The starting design was an antibody Fv set against a bacterial cytidine deaminase from Pseudomonadota. Its VH loops met a target strand backbone to backbone, while VL covered the neighbouring loops and strands.

Target sequence: MNDDALITAATNARKKAYAPYSGFKVGAALLDENGCIHTGQNVENAAYPNGICAETAAIAMMVQQGGTKIIKIAVSGGDGSQLCTPCGGCRQRIREFATDMTHVLICDAAGLQADLTLGALLPHSFGPENLG

Starting design: VH: EVQLQESGPSLVKPSQTLSLTCSVTGDSISRREWSWIRKFPGNKLEYMGYIDGLGGTYYHPSLKSRISITRDTSKNQHYLQLSSVTTEDTATYYCANGDFDYWGEGTLVTVSA VL: DIVLTQSPATLSVTPGDSVSLSCRASQSVEMFLHWYQQKSHESPRLLIKYASTLVSGIPSRFSGSGSGTDFTLSINSVETEDFGMYFCQQVESLPLTFGGGTKLEIK

The predicted pose of the binder on its target:
Amino acid sequence: MNDDALITAATNARKKAYAPYSGFKVGAALLDENGCIHTGQNVENAAYPNGICAETAAIAMMVQQGGTKIIKIAVSGGDGSQLCTPCGGCRQRIREFATDMTHVLICDAAGLQADLTLGALLPHSFGPENLG
Amino acid sequence: EVQLQESGPSLVKPSQTLSLTCSVTGDSISRREWSWIRKFPGNKLEYMGYIDGLGGTYYHPSLKSRISITRDTSKNQHYLQLSSVTTEDTATYYCANGDFDYWGEGTLVTVSA
Amino acid sequence: DIVLTQSPATLSVTPGDSVSLSCRASQSVEMFLHWYQQKSHESPRLLIKYASTLVSGIPSRFSGSGSGTDFTLSINSVETEDFGMYFCQQVESLPLTFGGGTKLEIK
């Protein structure tokens, strides 16, 4: 039932992206364990490896506000022709605060495109439990 | 409002394939995750598996050789098949959404010669 | 598989009593635990998600607490419609698993 609010927040955050090099804008919105929504958008860098993905920005806002777990995350990007899934690095960053059952909602301006589990996106992942 | 309804035969003979349909109204099944759960006599619940928004599946390891979950988005239905059933598969079968806040009414399937 | 052990198996109470139902996990599930009510001939009804979040439409007399391995569902002032089965479910890791249930019955 709250998915529409999360998807809308991700799509709105997308509009705030800094993407002068690729023009490819991505927004993310996550729901934390306290019921709070945190948003972020990608921030490109001329030296591409130094860019920040939307998911990382949203996580940073969650942690700043005291959230510790991602209950659900929406990622909004693309023009509807291809799914804009999180990159591999961002999948691992989500994993730090999430489980294999955490829903990752892939969306665009038209709405939900695919509801996937993190376990399907990042199988056999390394997580906090591996460090004891 | 989202509603789920299971349907299929209530009696299946041992060694046959149990086939159930979950019909969904009030939302599209495309792009969403859907689960099957069964309840045995004696109130034991078992999570059976899911189909995700891209058609990928997860199956409980004890069922992996016998279970298939599929969908038909044009009919807004998803399906459970369980092959080679025994009397131990007698249970009430439920479908549910990925967040478990919507469940079907359940359908009792008895496996008996 | 993560085993969830619910206790007591049966709890007999008078309407108006306050009760607590226990769910223990064989390993930490953090806060990834749901609580359900199931009455005779009905499907499970989600009451509490993620250990402590009350589902919309569920009466405020229900509450959940705990984390890690020990979880509690509390019902403040039991009403006659509350009698039935209560199950916990861990949603931390696959396969998802359920507890064996607690039957709440009228004394």
């Amino acid at each position: 039932m709250n998915d529409d609010a999360l998807i809308t927040a991700a799509t709105n955050a997308r509009k705030k992206a800094y993407a002068p090099y690729s023009g490819f804008k991505v927004g993310a919105a996550l729901l934390d364990e306290n019921g709070c929504i945190h948003t972020g958008q990608n921030v490109e860098n001329a030296a591409y490896p130094n860019g920040i993905c939307a998911e990382t920005a949203a996580i940073a806002m969650m942690v700043q506000q005291g959230g510790t777990k991602i209950i659900k995350i929406a990622v909004s990007g693309g023009d509807g022709s291809q799914l804009c899934t999180p990159c591999g690095g961002c999948r691992q960053r989500i994993r730090e605060f999430a489980t294999d059952m955490t829903h990752v909602l892939i969306c665009d301006a038209a709405g939900l495109q695919a509801d996937l589990t993190l376990g399907a996106l990042l199988p056999h992942s390394f997580g906090p439990e591996n460090l004891g | 409002e989202v509603q789920l309804q299971e349907s299929g035969p209530s009696l299946v003979k041992p060694s046959q394939t149990l086939s159930l349909t979950c019909s969904v109204t009030g939302d599209s099944i495309s792009r969403r995750e859907w689960s099957w759960i069964r309840k045995f006599p004696g109130n034991k619940l078992e999570y059976m598996g899911y189909i995700d928004g891209l058609g990928g599946t997860y199956y409980h390891p004890s069922l992996k050789s016998r279970i298939s979950i599929t969908r038909d988005t044009s009919k807004n239905q998803h399906y459970l098949q369980l092959s080679s059933v025994t009397t131990e598969d007698t249970a009430t079968y439920y479908c549910a959404n990925g967040d478990f806040d919507y469940w079907g009414e359940g359908t009792l399937v008895t496996v008996s010669a | 598989d993560i085993v969830l052990t619910q206790s007591p198996a049966t709890l007999s109470v008078t309407p108006g009593d306050s009760v607590s139902l226990s769910c223990r996990a064989s390993q930490s599930v953090e806060m990834f635990l749901h609580w359900y009510q199931q009455k005779s001939h009905e499907s499970p009804r989600l009451l509490i998600k993620y250990a402590s979040t009350l589902v919309s439409g569920i009466p405020s007399r229900f509450s959940g607490s705990g984390s890690g391995t020990d979880f509690t569902l509390s019902i403040n002032s039991v009403e006659t419609e509350d009698f039935g089965m209560y199950f916990c479910q861990q949603v931390e890791s696959l396969p998802l698993t359920f507890g064996g249930g607690t039957k709440l019955e009228i004394k």

All structures and binding effects here were inferred by computation, and none was observed experimentally. Numbering runs sequentially along each chain. Binder residues are marked VH or VL, and unmarked residues belong to the target.

## Mutant 1: VL 30 and 32

VL glutamate 30 went to aspartate and VL phenylalanine 32 to tyrosine. The glutamate had salt-bridged Lys69, and the ring had rested against Lys69 and Thr99. Predicted engagement with the target intensified, making this the current lead. The shorter acid kept the bridge and the tyrosine still met Thr99, so the contacts left the gain unexplained.

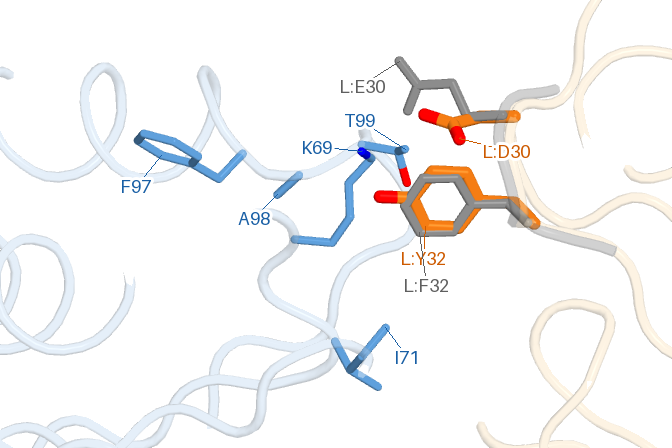
VL glutamate 30 to aspartate and phenylalanine 32 to tyrosine near Lys69 and Thr99, with old side chains gray, new ones orange and target residues blue. Only one of the repeated predictions is pictured each time, with dashes for its possible hydrogen bonds; the text follows the consensus of the predictions, so the two can differ.

## Mutant 2: VL 50 and 96

VL tyrosine 50, which lay against Ile71, went to glycine, and VL leucine 96, against Met101, to valine. With these introduced, the Fv became a weaker predicted binder. Valine still reached Met101, and VL Glu92 gained a backbone hydrogen bond to Thr99, but glycine lost Ile71, plausibly costing hydrophobic burial.

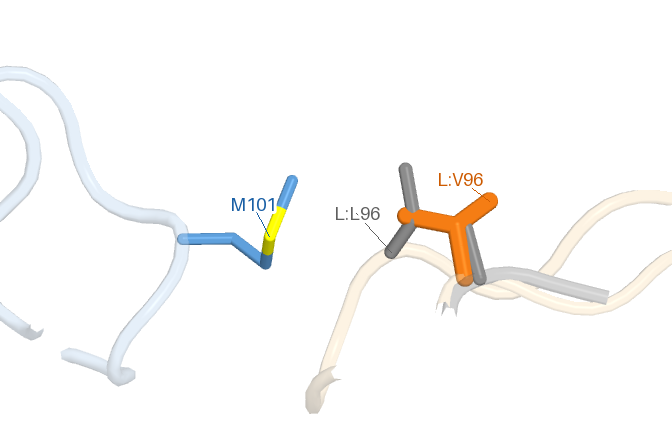
VL leucine 96 to valine beside Met101.

## Mutant 3: VH 33 and VL 92

VH glutamate 33, against His103, went to leucine, and VL glutamate 92, grazing Thr99 and Met101, to tyrosine. What the pair did to modelled binding was strengthen it, and this became the current lead. Leucine contacted His103 and Asp115, and tyrosine settled against Thr99. VH Tyr50 also reached Met101, and the VH Gly98 backbone hydrogen-bonded to His103. Removing an acid near Asp115 may have helped, though neither substitution was tested alone.

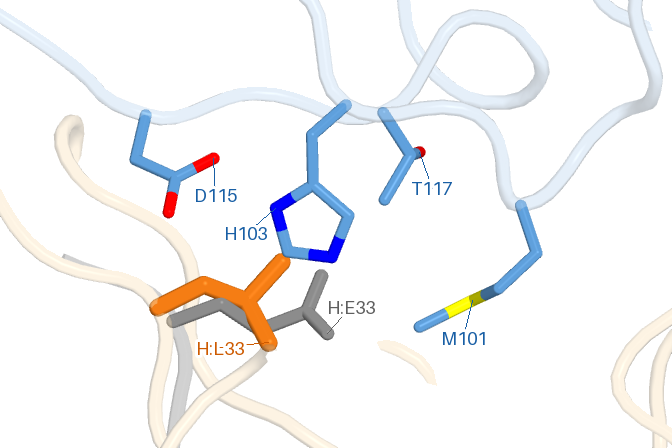
VH glutamate 33 to leucine near His103 and Asp115.

## Mutant 4: VH 54 and 99

VH leucine 54, nestled among Leu83, Ala114 and Leu116, went to asparagine. VH aspartate 99, salt-bridged to Lys72 but close to Asp3, went to histidine. Owing to these substitutions, the modelled complex weakened. Histidine hydrogen-bonded to Asp3 and touched His103, apparently too little to offset the lost bridge and an asparagine that reached only Leu83.

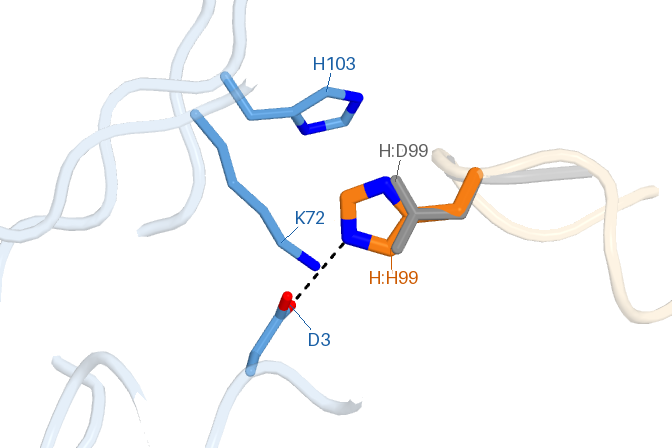
VH aspartate 99 to histidine among Asp3, Lys72 and His103.

## Mutant 5: VH 32 and VL 32

VH arginine 32, which salt-bridged Asp3 and touched Leu112, went to aspartate. VL tyrosine 32, against Lys69 and Thr99 in the current lead, returned to phenylalanine. Taken together, they were predicted to disfavor binding strongly. Phenylalanine kept both contacts, but aspartate lost the arginine's partners and sat near Asp115. Charge repulsion probably unsettled the loop, since VH Arg31 lost its hydrogen bonds to Leu112 and Asp115 and paired with Asp4.

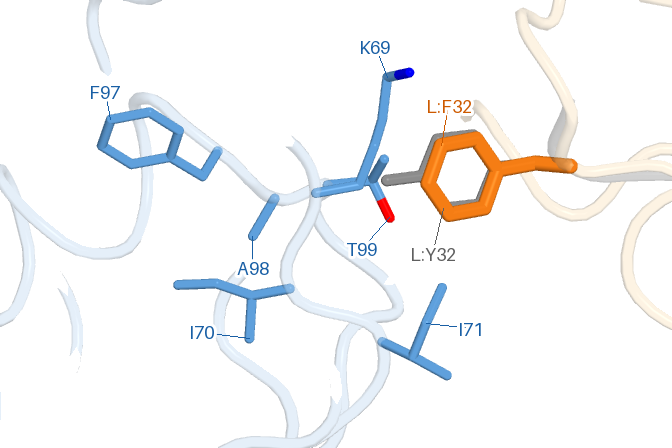
VL tyrosine 32 to phenylalanine near Lys69 and Thr99.

## Mutant 6: VH 50 and VL 50

VH tyrosine 50, which touched Met101 and hydrogen-bonded to Thr117, went to glutamine, and VL tyrosine 50, against Ile71, to valine. This mutant's predicted engagement faded. Both replacements only brushed those partners, and VL Met31 slipped off Ile71. New VH contacts with Met1 apparently could not replace the rings' broad surfaces.

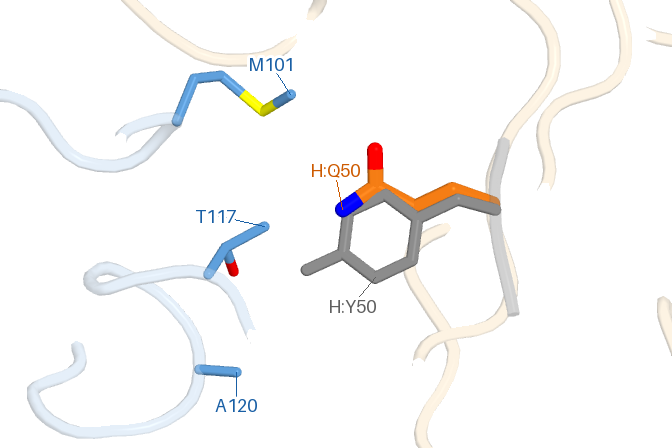
VH tyrosine 50 to glutamine near Met101 and Thr117.

## Mutant 7: VH 50 and 53

VH tyrosine 50, over Met101 and Thr117, again went to glutamine, while VH glycine 53, bonded backbone to backbone with Asp115, went to lysine. Once both were in, the Fv became a much weaker predicted binder. Glutamine again fell short. Lysine reached Ala114 and the Gln113 backbone, but the Asp115 bond disappeared and VH Leu54 lost Ala114, suggesting crowding.

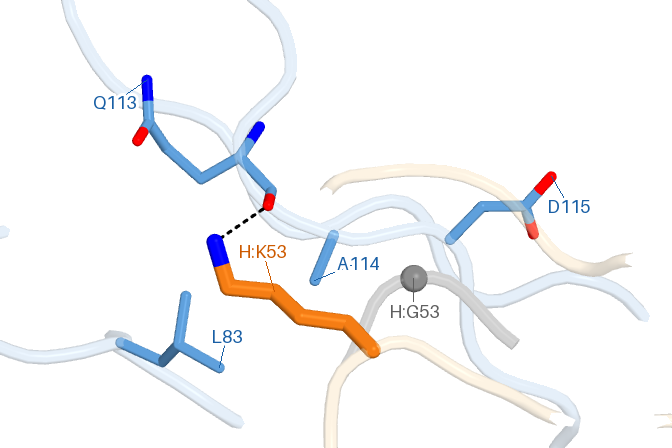
VH glycine 53 to lysine beside Gln113, Ala114 and Asp115.

## Mutant 8: VH 54 and 98

VH leucine 54, on Leu83, Ala114 and Leu116, went to asparagine, and VH glycine 98, whose backbone bonded to His103, to threonine. Their computed effect was to weaken binding. Threonine touched His103 without the hydrogen bond, and VH Leu33 lost Asp115. Asparagine again kept only Leu83, probably being too polar for this hydrophobic patch.

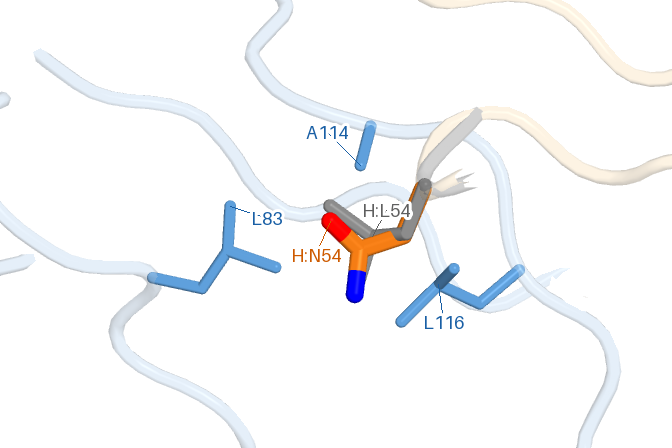
VH leucine 54 to asparagine near Leu83, Ala114 and Leu116.

## Mutant 9: VH 31 and 53

VH arginine 31 went to histidine and VH glycine 53 to glutamate. Both backbones had bonded to Asp115, and the arginine had lain along Leu112 and Gln113, hydrogen-bonding to the Leu112 backbone. With this pair, the modelled complex weakened. Histidine traded the Leu112 bond for one to Gln113. Glutamate lost the Asp115 bond and took Ala114 from VH Leu54, again suggesting little room for a side chain.

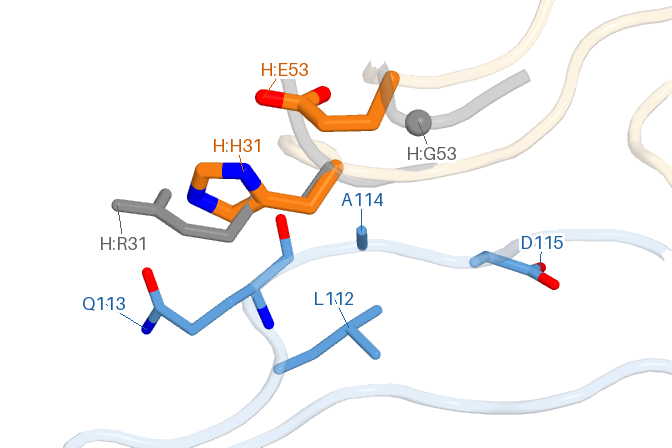
VH arginine 31 to histidine and glycine 53 to glutamate along Leu112 to Asp115.

## Mutant 10: VH 32 and VL 31

VH arginine 32, partner of Asp3 and Leu112, went to glutamate, and VL methionine 31, against Glu33, Lys69 and Ile71, to arginine. Together they appeared to disfavor binding in the model. The new arginine kept only Glu33, while glutamate lost the salt bridge and approached the like-charged Asp115. New VL hydrogen bonds to Ile70 and Thr99 seemingly could not compensate.

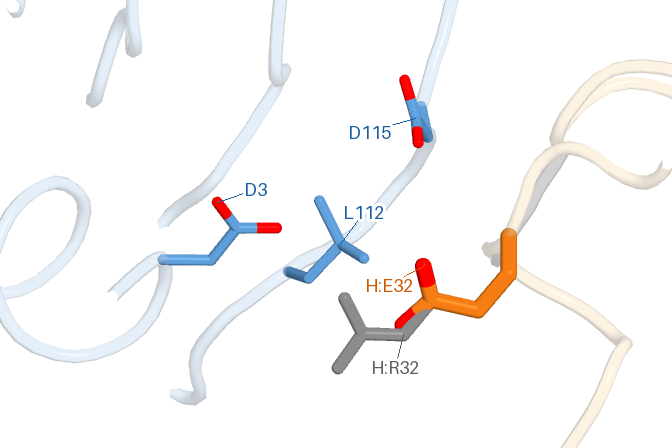
VH arginine 32 to glutamate near Asp3, Leu112 and Asp115.

## Mutant 11: VH 31 and VL 96

VH arginine 31, along Leu112 and Gln113, went to lysine, and VL leucine 96, against Met101, to tyrosine. Predicted engagement declined. Lysine gave up only the Leu112 hydrogen bond. Tyrosine still touched Met101, but its bulk may have disturbed its neighbours: VH Tyr50 lost Met101, VH Leu33 lost Asp115, and VH Gly98 lost its His103 bond.

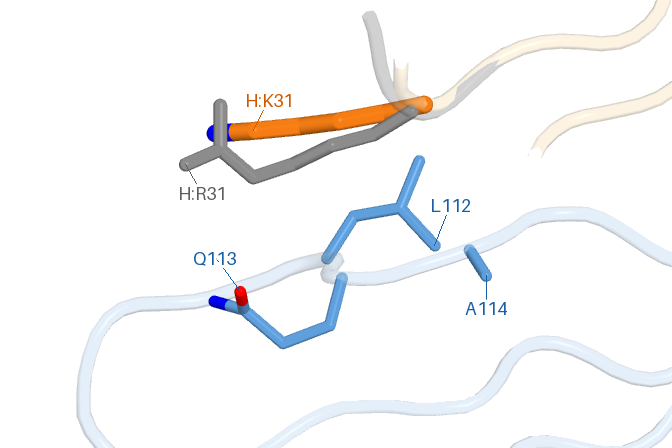
VH arginine 31 to lysine beside Leu112 and Gln113.

## Mutant 12: VL 50 and 94

VL tyrosine 50, on Ile71, went to lysine, and VL leucine 94, on Met101, to isoleucine. With both introduced, the Fv was expected to bind more weakly. Each kept its partner, so the contacts offered no clear explanation.

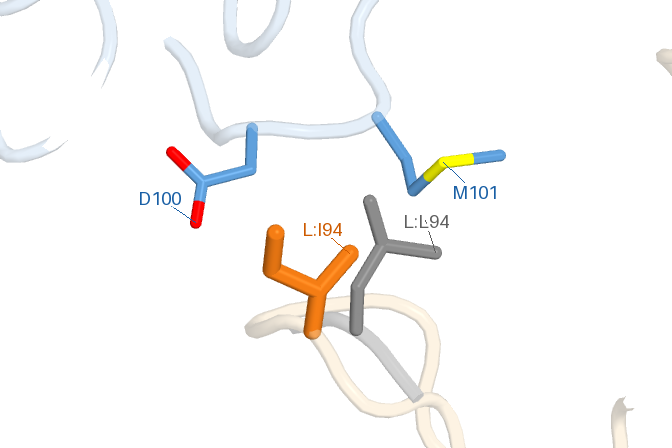
VL leucine 94 to isoleucine near Asp100 and Met101.

## Mutant 13: VH 31 and VL 32

VH arginine 31, along Leu112 and Gln113, went to lysine, and VL tyrosine 32, against Lys69 and Thr99, to phenylalanine. The pair left predicted binding about as it was, and the current lead stayed. Only the Leu112 hydrogen bond disappeared. Unless their effects cancelled, both substitutions were tolerable, which implicated VH Asp32 in mutant 5 and VL Tyr96 in mutant 11.

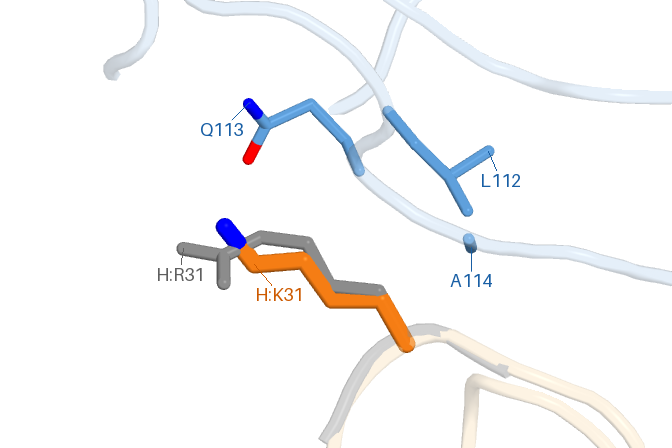
VH arginine 31 to lysine near Leu112, Gln113 and Ala114.

## Mutant 14: VH 33 and VL 32

VH leucine 33, against His103 and Asp115, went to tyrosine, and VL tyrosine 32, against Lys69 and Thr99, to leucine. Owing to these changes, the modelled complex weakened sharply. The new leucine merely grazed Ile71. The new tyrosine added Met101 and Thr117, but VH Tyr50 lost Met101 and VH Gly98 its His103 bond, as though the ring had wedged them away.

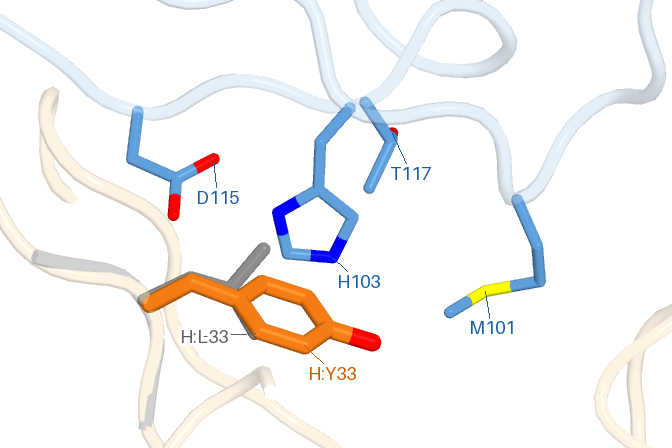
VH leucine 33 to tyrosine among Met101, His103, Asp115 and Thr117.

## Mutant 15: VH 32 and 33

VH arginine 32, on Asp3 and Leu112, went to serine, and VH leucine 33, on His103 and Asp115, to tyrosine. As a pair, they were predicted to disfavor binding heavily. Serine lost the salt bridge and scarcely reached the target. Tyrosine added Thr117, but the same VH Tyr50 and VH Gly98 contacts vanished again, consistent with excess bulk.

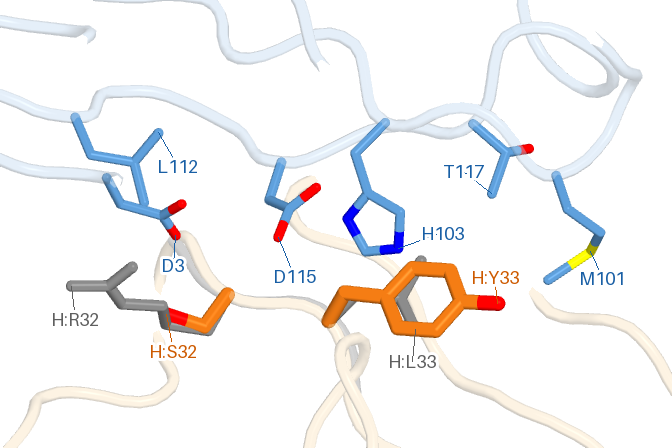
VH arginine 32 to serine and leucine 33 to tyrosine near Asp3, His103 and Asp115.

## Mutant 16: VH 53 and VL 32

VH glycine 53, backbone-bonded to Asp115, went to asparagine, and VL tyrosine 32, on Lys69 and Thr99, to phenylalanine. This mutant's computed engagement faded. Phenylalanine held its contacts, and asparagine hydrogen-bonded to the Gln113 and Asp115 backbones. However, VH Leu33 replaced VH Arg31 in bonding to Asp115, and VH Leu54 lost Ala114, so the added side chain probably shifted the fit along the strand.

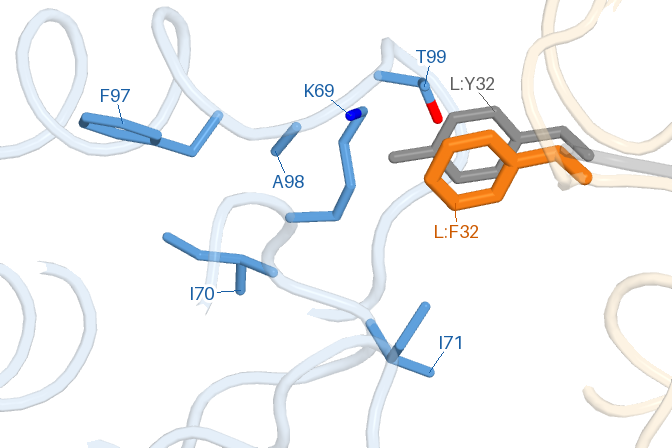
VL tyrosine 32 to phenylalanine beside Lys69, Ile71 and Thr99.

## What the predictions favored

Mutant 3 was the best design overall, predicted to bind far better than the start, with a confidently modelled interface. It carried VH glutamate 33 to leucine, VL glutamate 30 to aspartate, VL phenylalanine 32 to tyrosine and VL glutamate 92 to tyrosine.

Final design: VH: EVQLQESGPSLVKPSQTLSLTCSVTGDSISRRLWSWIRKFPGNKLEYMGYIDGLGGTYYHPSLKSRISITRDTSKNQHYLQLSSVTTEDTATYYCANGDFDYWGEGTLVTVSA VL: DIVLTQSPATLSVTPGDSVSLSCRASQSVDMYLHWYQQKSHESPRLLIKYASTLVSGIPSRFSGSGSGTDFTLSINSVETEDFGMYFCQQVYSLPLTFGGGTKLEIK

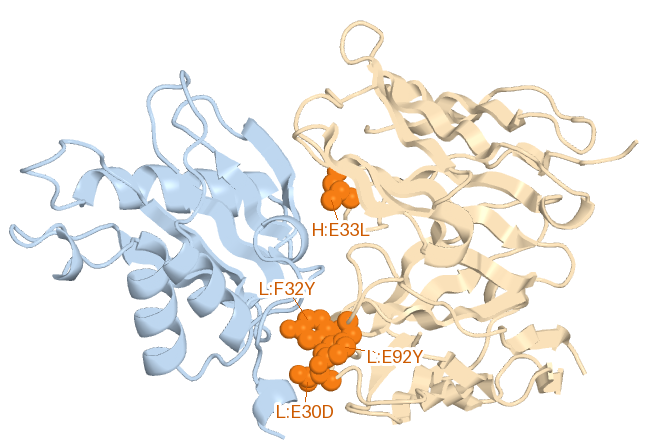
The final complex, with the target pale blue, the binder pale orange and side chains changed from the start as orange spheres.

Because substitutions came in pairs, preferences at single positions remained inferences. In VH, the predictions favored backbone pairing with Asp115 through VH Gly53 and VH Arg31, where lysine also seemed acceptable. Around that pairing they favored VH Arg32 for the Asp3 salt bridge, a medium hydrophobic residue at VH 33, and VH Leu54 on the Leu83 patch. VH Tyr50 covered Met101 and Thr117, VH Gly98 met His103, and VH Asp99 paired with Lys72.

In VL, they favored an acid at 30 facing Lys69, methionine at 31 and tyrosine at 50 over Ile71, aromatic rings at 32 and 92 around Thr99, and leucines at 94 and 96 against Met101. They argued against acids near Asp115, any side chain at VH 53, a polar residue at VH 54, bulky rings at VH 33 or VL 96, and trading the interface aromatics for smaller side chains.